A binder to this DUF2442 domain-containing protein from bacteria faced a problem of mixed chemistry. The site placed greasy side chains beside acids, lysines and exposed backbone, and any polar group buried there would need a partner to replace its water. All structures and binding effects described here were predicted by computation, and none was measured.

Target sequence: MNPRVKDVKPNQDYTITLTFDNNEVKIFDMKPYLNKGIFEELNDINLFNTVKPFLGSIQWKNGQDLCPDTLYLDSKSLTKVSS

Starting binder, a nanobody: QVQLVESGGGLVQAGGSLRLSCAASGITSSIVNMGWYRQAPGKERELVAGIGRRSGRTYYADSVKGRFTISRDNAKNTVYLQMNSLKPEDTAVYYCAAWSSDDYDDLYWGQGTQVTVSS

This is the structural model for those sequences.
Amino acid sequence: MNPRVKDVKPNQDYTITLTFDNNEVKIFDMKPYLNKGIFEELNDINLFNTVKPFLGSIQWKNGQDLCPDTLYLDSKSLTKVSS
Amino acid sequence: QVQLVESGGGLVQAGGSLRLSCAASGITSSIVNMGWYRQAPGKERELVAGIGRRSGRTYYADSVKGRFTISRDNAKNTVYLQMNSLKPEDTAVYYCAAWSSDDYDDLYWGQGTQVTVSS
Repeated sequence: MNPRVKDVKPNQDYTITLTFDNNEVKIFDMKPYLNKGIFEELNDINLFNTVKPFLGSIQWKNGQDLCPDTLYLDSKSLTKVSS
Repeated sequence: QVQLVESGGGLVQAGGSLRLSCAASGITSSIVNMGWYRQAPGKERELVAGIGRRSGRTYYADSVKGRFTISRDNAKNTVYLQMNSLKPEDTAVYYCAAWSSDDYDDLYWGQGTQVTVSS
């Protein structure tokens, strides 16, 4: 099974930083979604910033969600962030 | 506001099935997502299944995947949890929960329904 999201942080450039339950940190680009249906509302940065973890995935205030496998497979792995 | 009423809990033997229902009433147009939580004695409440209102996408905890099925009847404002192949470790109070766009940081909760799985 693909790892699931345990934490999410919205970024100002319409990307989101995902932390998965295997401790991988990946960047998911929301820009391709912002002209597609229910995701068009997220062009409002205040709504974009409402993202929270949801059942191994993410959701926004107005009920948009994404497939958790899409979040893992389509996000970009960056070099592990030293903390 | 929103009221959630669960039904369908009870006592069942291991390997059996139960179907839980959660009926929503009140200002239901603000509900964005719904889910089922459970809490066993001495444990924290855990999310077991969820369904996205706008996407229709379903979500499951690993412990119930393949055994439980969440579904929704939008016409009745009702969410169901079909629980198959029940195990004693599924024994808990099951709570319906709803996220609302009007009060996103707080969940609406039902009163809970007891599920007891005997060996």

Numbering ran sequentially along each chain, with no antibody scheme. Every mutation was made in the binder, and each round was compared with the parent sequence, the best design up to that point.

## Round 1: position 54

Predicted binding strength for the p.Arg54Phe variant was far lower than for the parent sequence. In CDR2, Arg54 had formed a salt bridge with target Glu41, hydrogen-bonded to the backbone of target Asn62 and rested against target Ile38 and Gly63. Phenylalanine could supply neither polar interaction, which probably explained why the variant found no reliable placement.

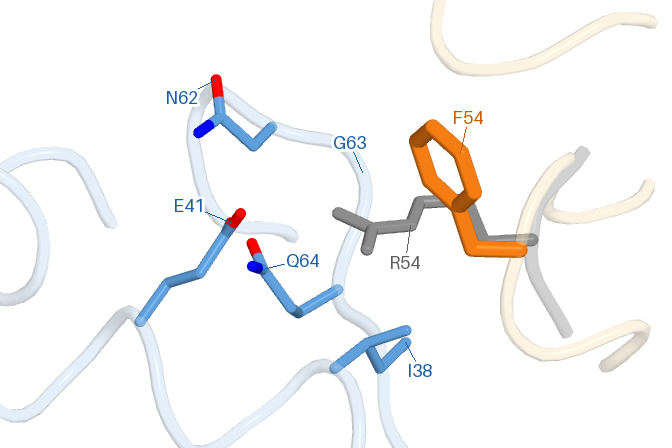
The p.Arg54Phe mutation near target Ile38, Glu41 and Asn62, with the old side chain gray, the new one orange and target residues blue. Here and below, any dashes link polar atoms that lie close in one sampled model; the text counts only contacts that most of the models share.

## Round 2: positions 52 and 105

After p.Gly52Tyr and p.Asp105Glu, the binder showed a predicted loss in affinity, and the pair was dropped. Gly52 in CDR2 had only grazed target Asp65, while Asp105 in CDR3 had paired with target Lys52. The variant's binding mode was uncertain, so neither the added ring nor the longer acid could be singled out.

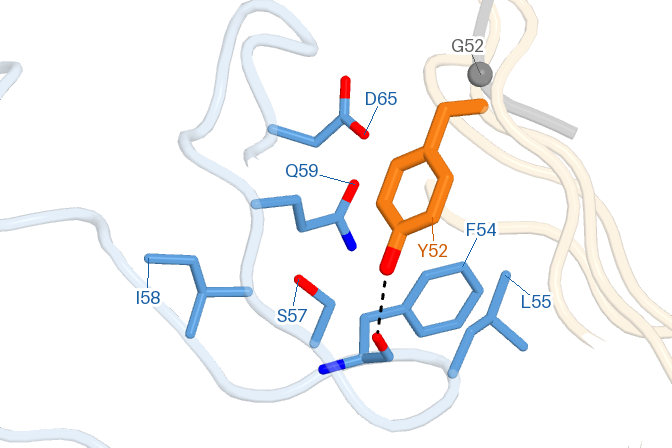
The p.Gly52Tyr mutation near target Phe54, Leu55 and Asp65.

## Round 3: positions 52 and 59

With p.Gly52Tyr and p.Tyr59Ile in place, modelled binding was stronger, and both were kept. Tyr52 now lay against target Phe54, Leu55 and Asp65 and hydrogen-bonded to the Phe54 backbone. Tyr59, also in CDR2, had covered those same residues and bonded to target Asp65 and the Leu66 backbone, whereas Ile59 touched only target Leu55. The binder's salt bridge to target Lys52 also lapsed.

Two tyrosines may have competed for one patch in round 2, with isoleucine now making room. That remained an inference, because the variants also differed at position 105.

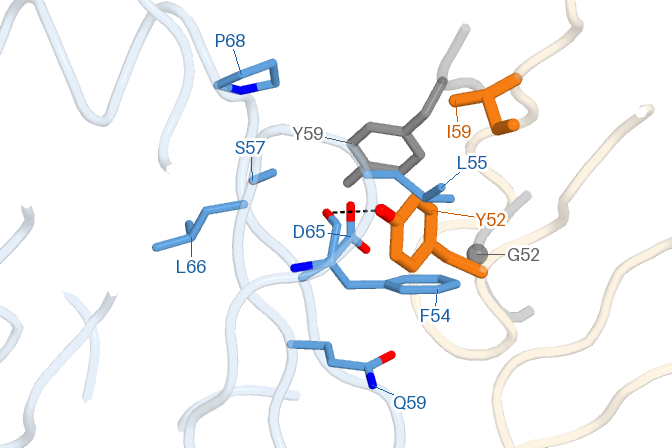
The p.Gly52Tyr and p.Tyr59Ile mutations near target Phe54, Leu55 and Asp65.

## Round 4: positions 54 and 55

Together, p.Arg54His and p.Ser55Gly were predicted to impair binding severely, and no dependable complex emerged. Histidine, shorter and mostly neutral, was a poor substitute for arginine's reach to target Glu41. Glycine removed the hydroxyl that had bonded to target Asp65. Either loss could have mattered, although the first echoed round 1.

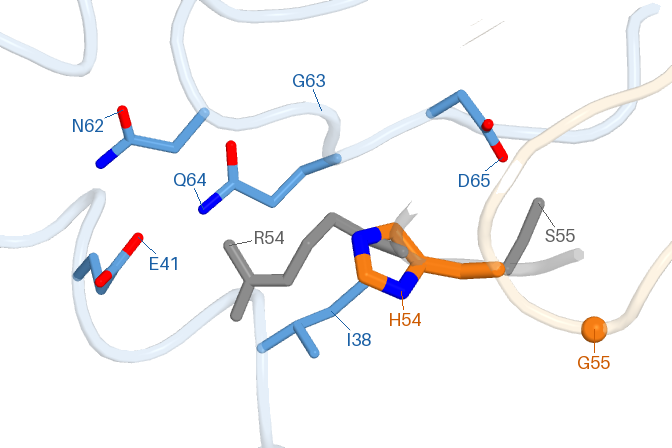
The p.Arg54His and p.Ser55Gly mutations near target Glu41, Asn62 and Asp65.

## Round 5: position 103

Computed binding strength for the p.Asp103Tyr variant was higher, making it the parent sequence. Neither residue at this CDR3 position held a lasting contact, so any benefit was presumably indirect. Elsewhere, binder Tyr37 gained a hydrogen bond to the target Leu55 backbone, binder Ala97 met target Phe54 and binder Asp62 met target Met1, while a backbone bond from binder Tyr104 to target Lys52 disappeared.

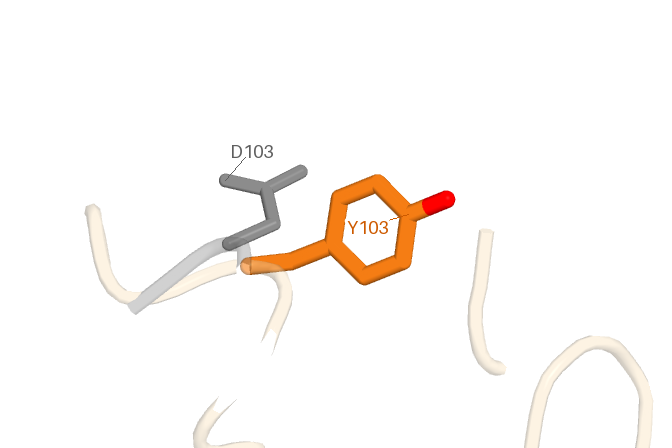
The p.Asp103Tyr mutation, with no target residue near enough to draw.

## Round 6: position 104

After p.Tyr104Gln, the binder was expected to lose affinity, so tyrosine stayed. Its ring in CDR3 had lain against target Thr50, Lys52, Trp60 and Lys61, with a hydrogen bond to the Thr50 backbone. Glutamine made no persistent contact, and a new touch between binder Tyr103 and target Lys61 apparently did not compensate.

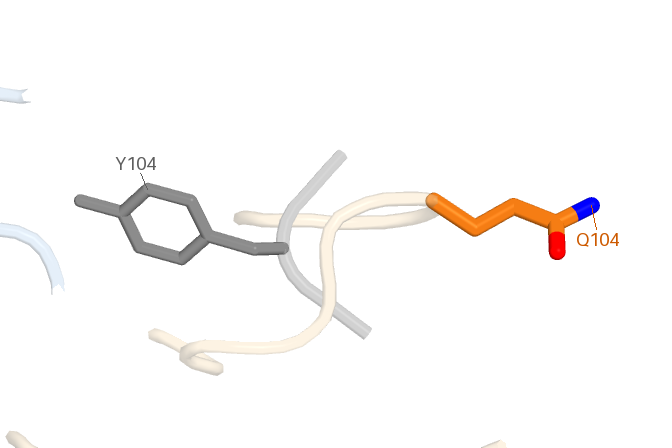
The p.Tyr104Gln mutation, with the old binder laid onto the new pose and no target residue within drawing range.

## Round 7: positions 99 and 105

With p.Trp99Asn and p.Asp105Glu in place, predicted binding was stronger, and both were carried forward. In CDR3, Trp99 had leaned on target Lys52 and Gln59, whereas the smaller Asn99 sat against target Phe54. Either acid at position 105 merely brushed target Lys52.

Binder Tyr52 added hydrogen bonds to the backbone of target Leu55 and Ser57, and Tyr104 regained its backbone bond to target Lys52. Shedding bulk may have let the binder settle more closely, but neither mutation was tested alone.

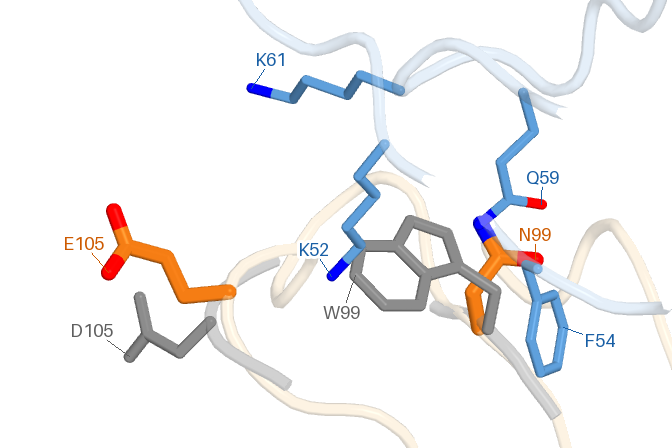
The p.Trp99Asn and p.Asp105Glu mutations near target Lys52, Phe54 and Gln59.

## Round 8: positions 101 and 104

The pair p.Ser101Asn and p.Tyr104Trp probably impaired binding, according to the prediction, and was discarded. In CDR3, Asn101 touched target Lys61 just as serine had. Trp104 kept most of tyrosine's contacts but lost the bond to the target Gln59 backbone. Binder Tyr37 and Tyr52 also let go of the target Leu55 backbone, suggesting that extra bulk in the loop had shifted the interface.

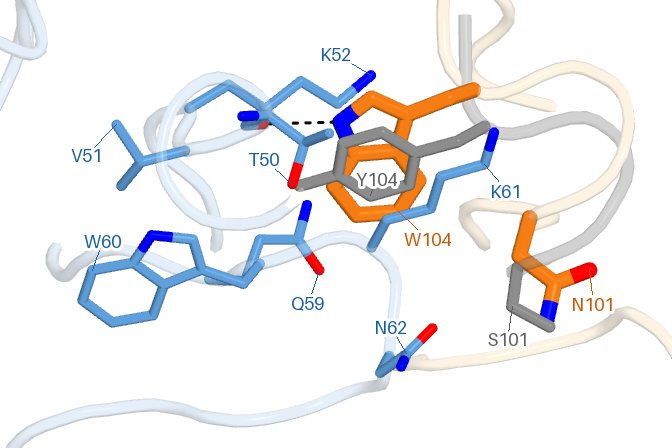
The p.Ser101Asn and p.Tyr104Trp mutations near target Thr50, Gln59 and Lys61.

## Round 9: position 33

Modelled binding strength for the p.Asn33Leu variant was far lower, with no trustworthy placement on the target. In CDR1, Asn33 had rested on target Phe54 while hydrogen-bonding to target Gln59 and the Gly63 backbone. Leucine was similar in size but lacked the amide, and probably left those polar groups without a partner.

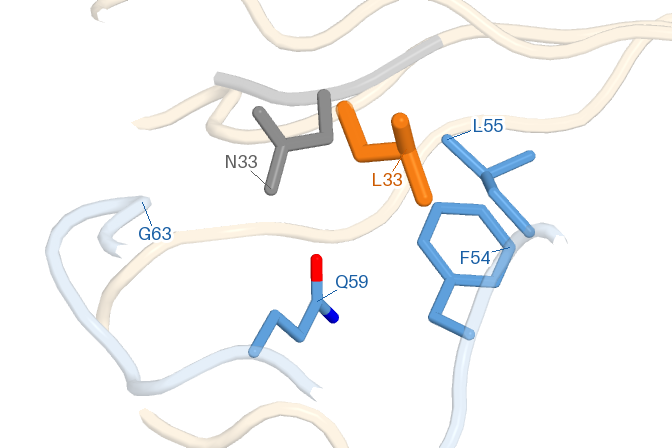
The p.Asn33Leu variant laid onto the earlier design's pose, near target Phe54, Gln59 and Gly63.

## Round 10: position 107

After p.Leu107Asp, predicted affinity was roughly unchanged, and leucine was retained. Aspartate preserved this CDR3 position's contact with target Phe54 and added a salt bridge to target Lys52. An ion pair must repay the cost of stripping water from both charges, and this one may only have broken even.

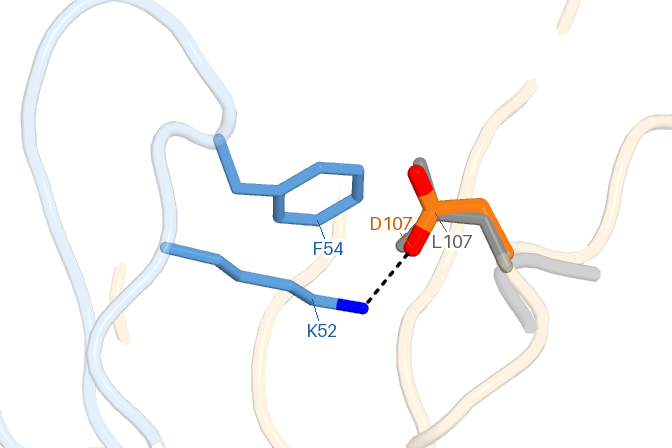
The p.Leu107Asp mutation near target Lys52 and Phe54.

## Round 11: position 32

With p.Val32Leu in place, computed binding was about the same, so the parent sequence stood. Valine in CDR1 had touched target Gly63, and leucine also reached target Asn62. That polar loop seemed to offer little reward for extra hydrocarbon.

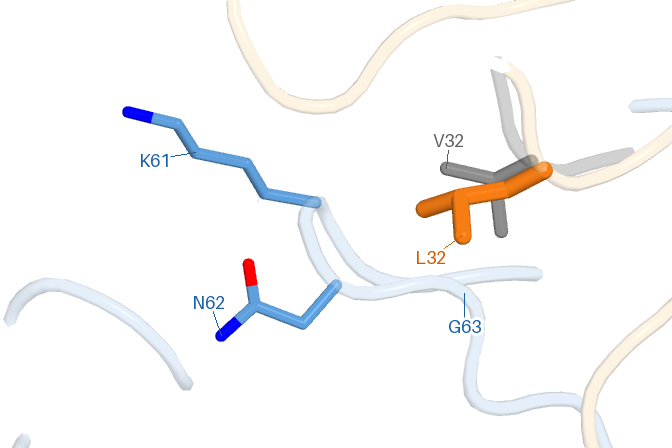
The p.Val32Leu mutation near target Asn62 and Gly63.

## Round 12: position 34

The p.Met34Phe mutation was predicted to impair binding greatly. Met34 in CDR1 had scarcely reached target Leu55, and phenylalanine made no stable contact. Although binder Tyr104 gained a bond to the target Lys61 backbone, Tyr37 lost its bond to the target Leu55 backbone, and Tyr52 lost those to target Leu55 and Ser57. This position usually points into a nanobody's core, where a rigid ring could have distorted the binding face.

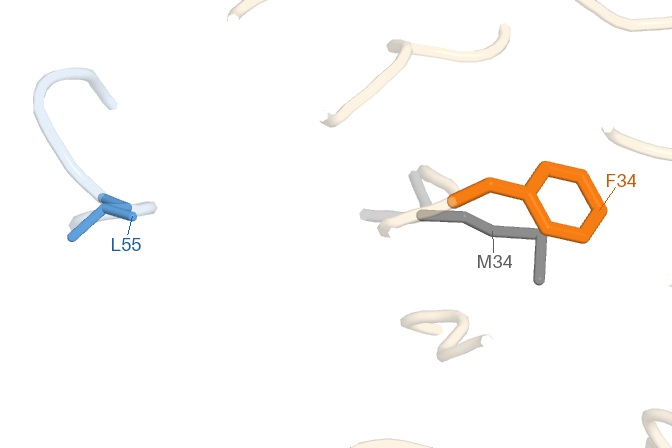
The p.Met34Phe mutation near target Leu55.

## Round 13: position 52

Predicted binding strength for the p.Tyr52Ser variant was far lower, and its binding mode was unresolved. Tyr52 had bonded to the backbone of target Phe54, Leu55 and Ser57 while covering target Leu55, Ser57 and Asp65. Serine kept a hydroxyl but presumably could neither deliver it that far nor fill the space.

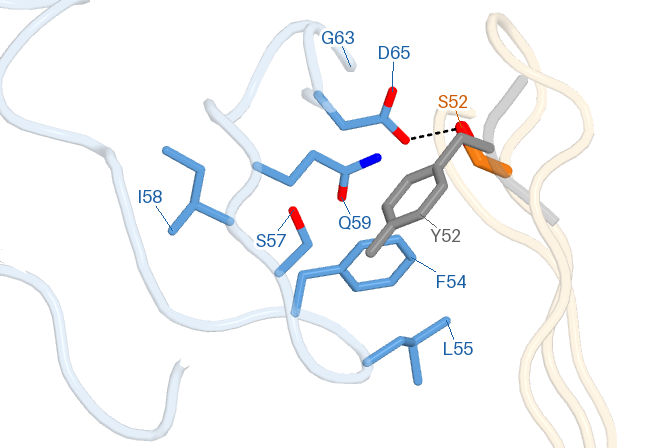
The p.Tyr52Ser mutation near target Phe54, Leu55, Ser57 and Asp65.

## Round 14: position 50

After p.Gly50Asn, the binder showed a large predicted loss in affinity and no convincing complex. Gly50 in CDR2 had made only glancing contact with target Leu55. Its value probably lay in leaving room, where asparagine would have pushed a polar side chain toward the leucine.

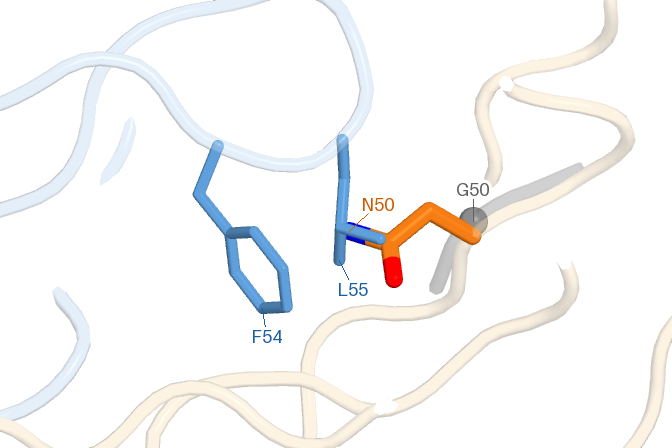
The p.Gly50Asn variant laid onto the earlier design's pose, near target Phe54 and Leu55.

## Round 15: position 104

With p.Tyr104Gln in place, modelled binding was stronger this time, and the mutation was kept. Glutamine again held no lasting contact, giving up tyrosine's interactions with target Thr50, Lys52, Gln59, Trp60 and Lys61. Binder Ser101 also left target Lys61. However, binder Asn99 now touched target Gln59 and bonded to the Lys61 backbone, and binder Ile59 met target Gly56.

Since round 6, the parent sequence had acquired Asn99 and Glu105. Removing the ring plausibly paid only once asparagine was available to take over part of that surface.

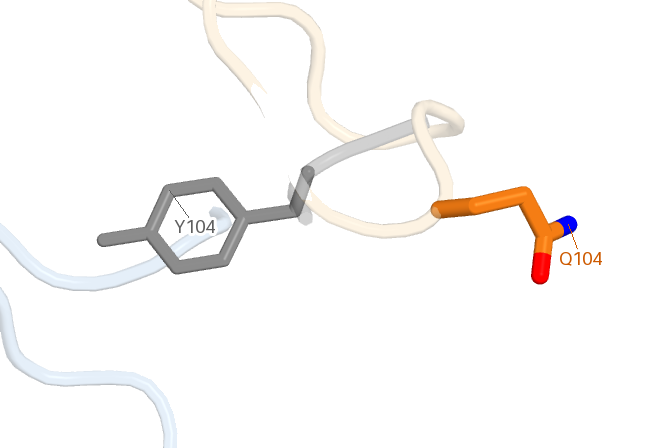
The p.Tyr104Gln mutation, with the old binder laid onto the new pose and no target residue close enough to show.

## Round 16: positions 102 and 105

Together, p.Asp102Asn and p.Glu105Gln made little difference to predicted binding and were not adopted. Asp102 in CDR3 had skimmed target Lys61, and Asn102 bonded to it through the backbone. Glu105 had made a backbone bond with target Lys52, whereas Gln105 only grazed target Lys61. One bond seemed to replace another, with little dependence on the acidic charges.

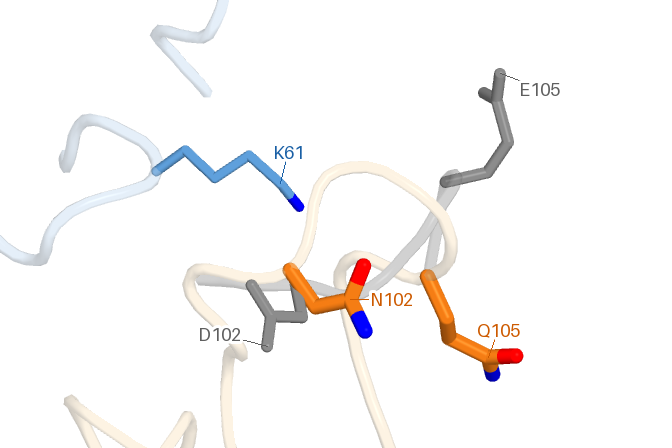
The p.Asp102Asn and p.Glu105Gln mutations near target Lys61.

## The resulting design

The best design came from round 15 and carried p.Gly52Tyr, p.Tyr59Ile, p.Trp99Asn, p.Asp103Tyr, p.Tyr104Gln and p.Asp105Glu. It was predicted to bind far better than the starting nanobody, through a confidently modelled interface.

Final sequence: QVQLVESGGGLVQAGGSLRLSCAASGITSSIVNMGWYRQAPGKERELVAGIYRRSGRTIYADSVKGRFTISRDNAKNTVYLQMNSLKPEDTAVYYCAANSSDYQEDLYWGQGTQVTVSS

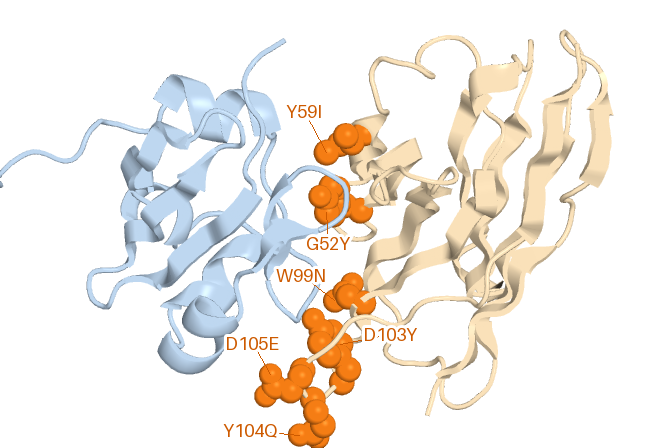
The final complex, with the target pale blue, the binder pale orange and side chains that differ from the start as orange spheres.

## What the target wanted

The predictions favored a binder that covered target Phe54 and Leu55 while satisfying the surrounding backbone. Binder Tyr52, accompanied by the smaller Ile59, supplied both a ring and hydrogen bonds. Binder Tyr37 and Leu47 lay against target Leu55, and Ala97 and Leu107 against target Phe54.

Polar partners mattered alongside that packing. The models favored a long cation, binder Arg54, for target Glu41 and a small amide, binder Asn33, for target Gln59 and Gly63. Binder Ser55 and Arg57 served target Asp65. In CDR3, glutamine at 104 was preferred only after Asn99 and Glu105 had arrived.

The predictions argued against replacing binder Arg54, making position 33 hydrophobic, shrinking Tyr52, giving Gly50 a side chain or putting a ring at position 34. An extra salt bridge to target Lys52 and more hydrocarbon beside target Asn62 brought no clear predicted gain.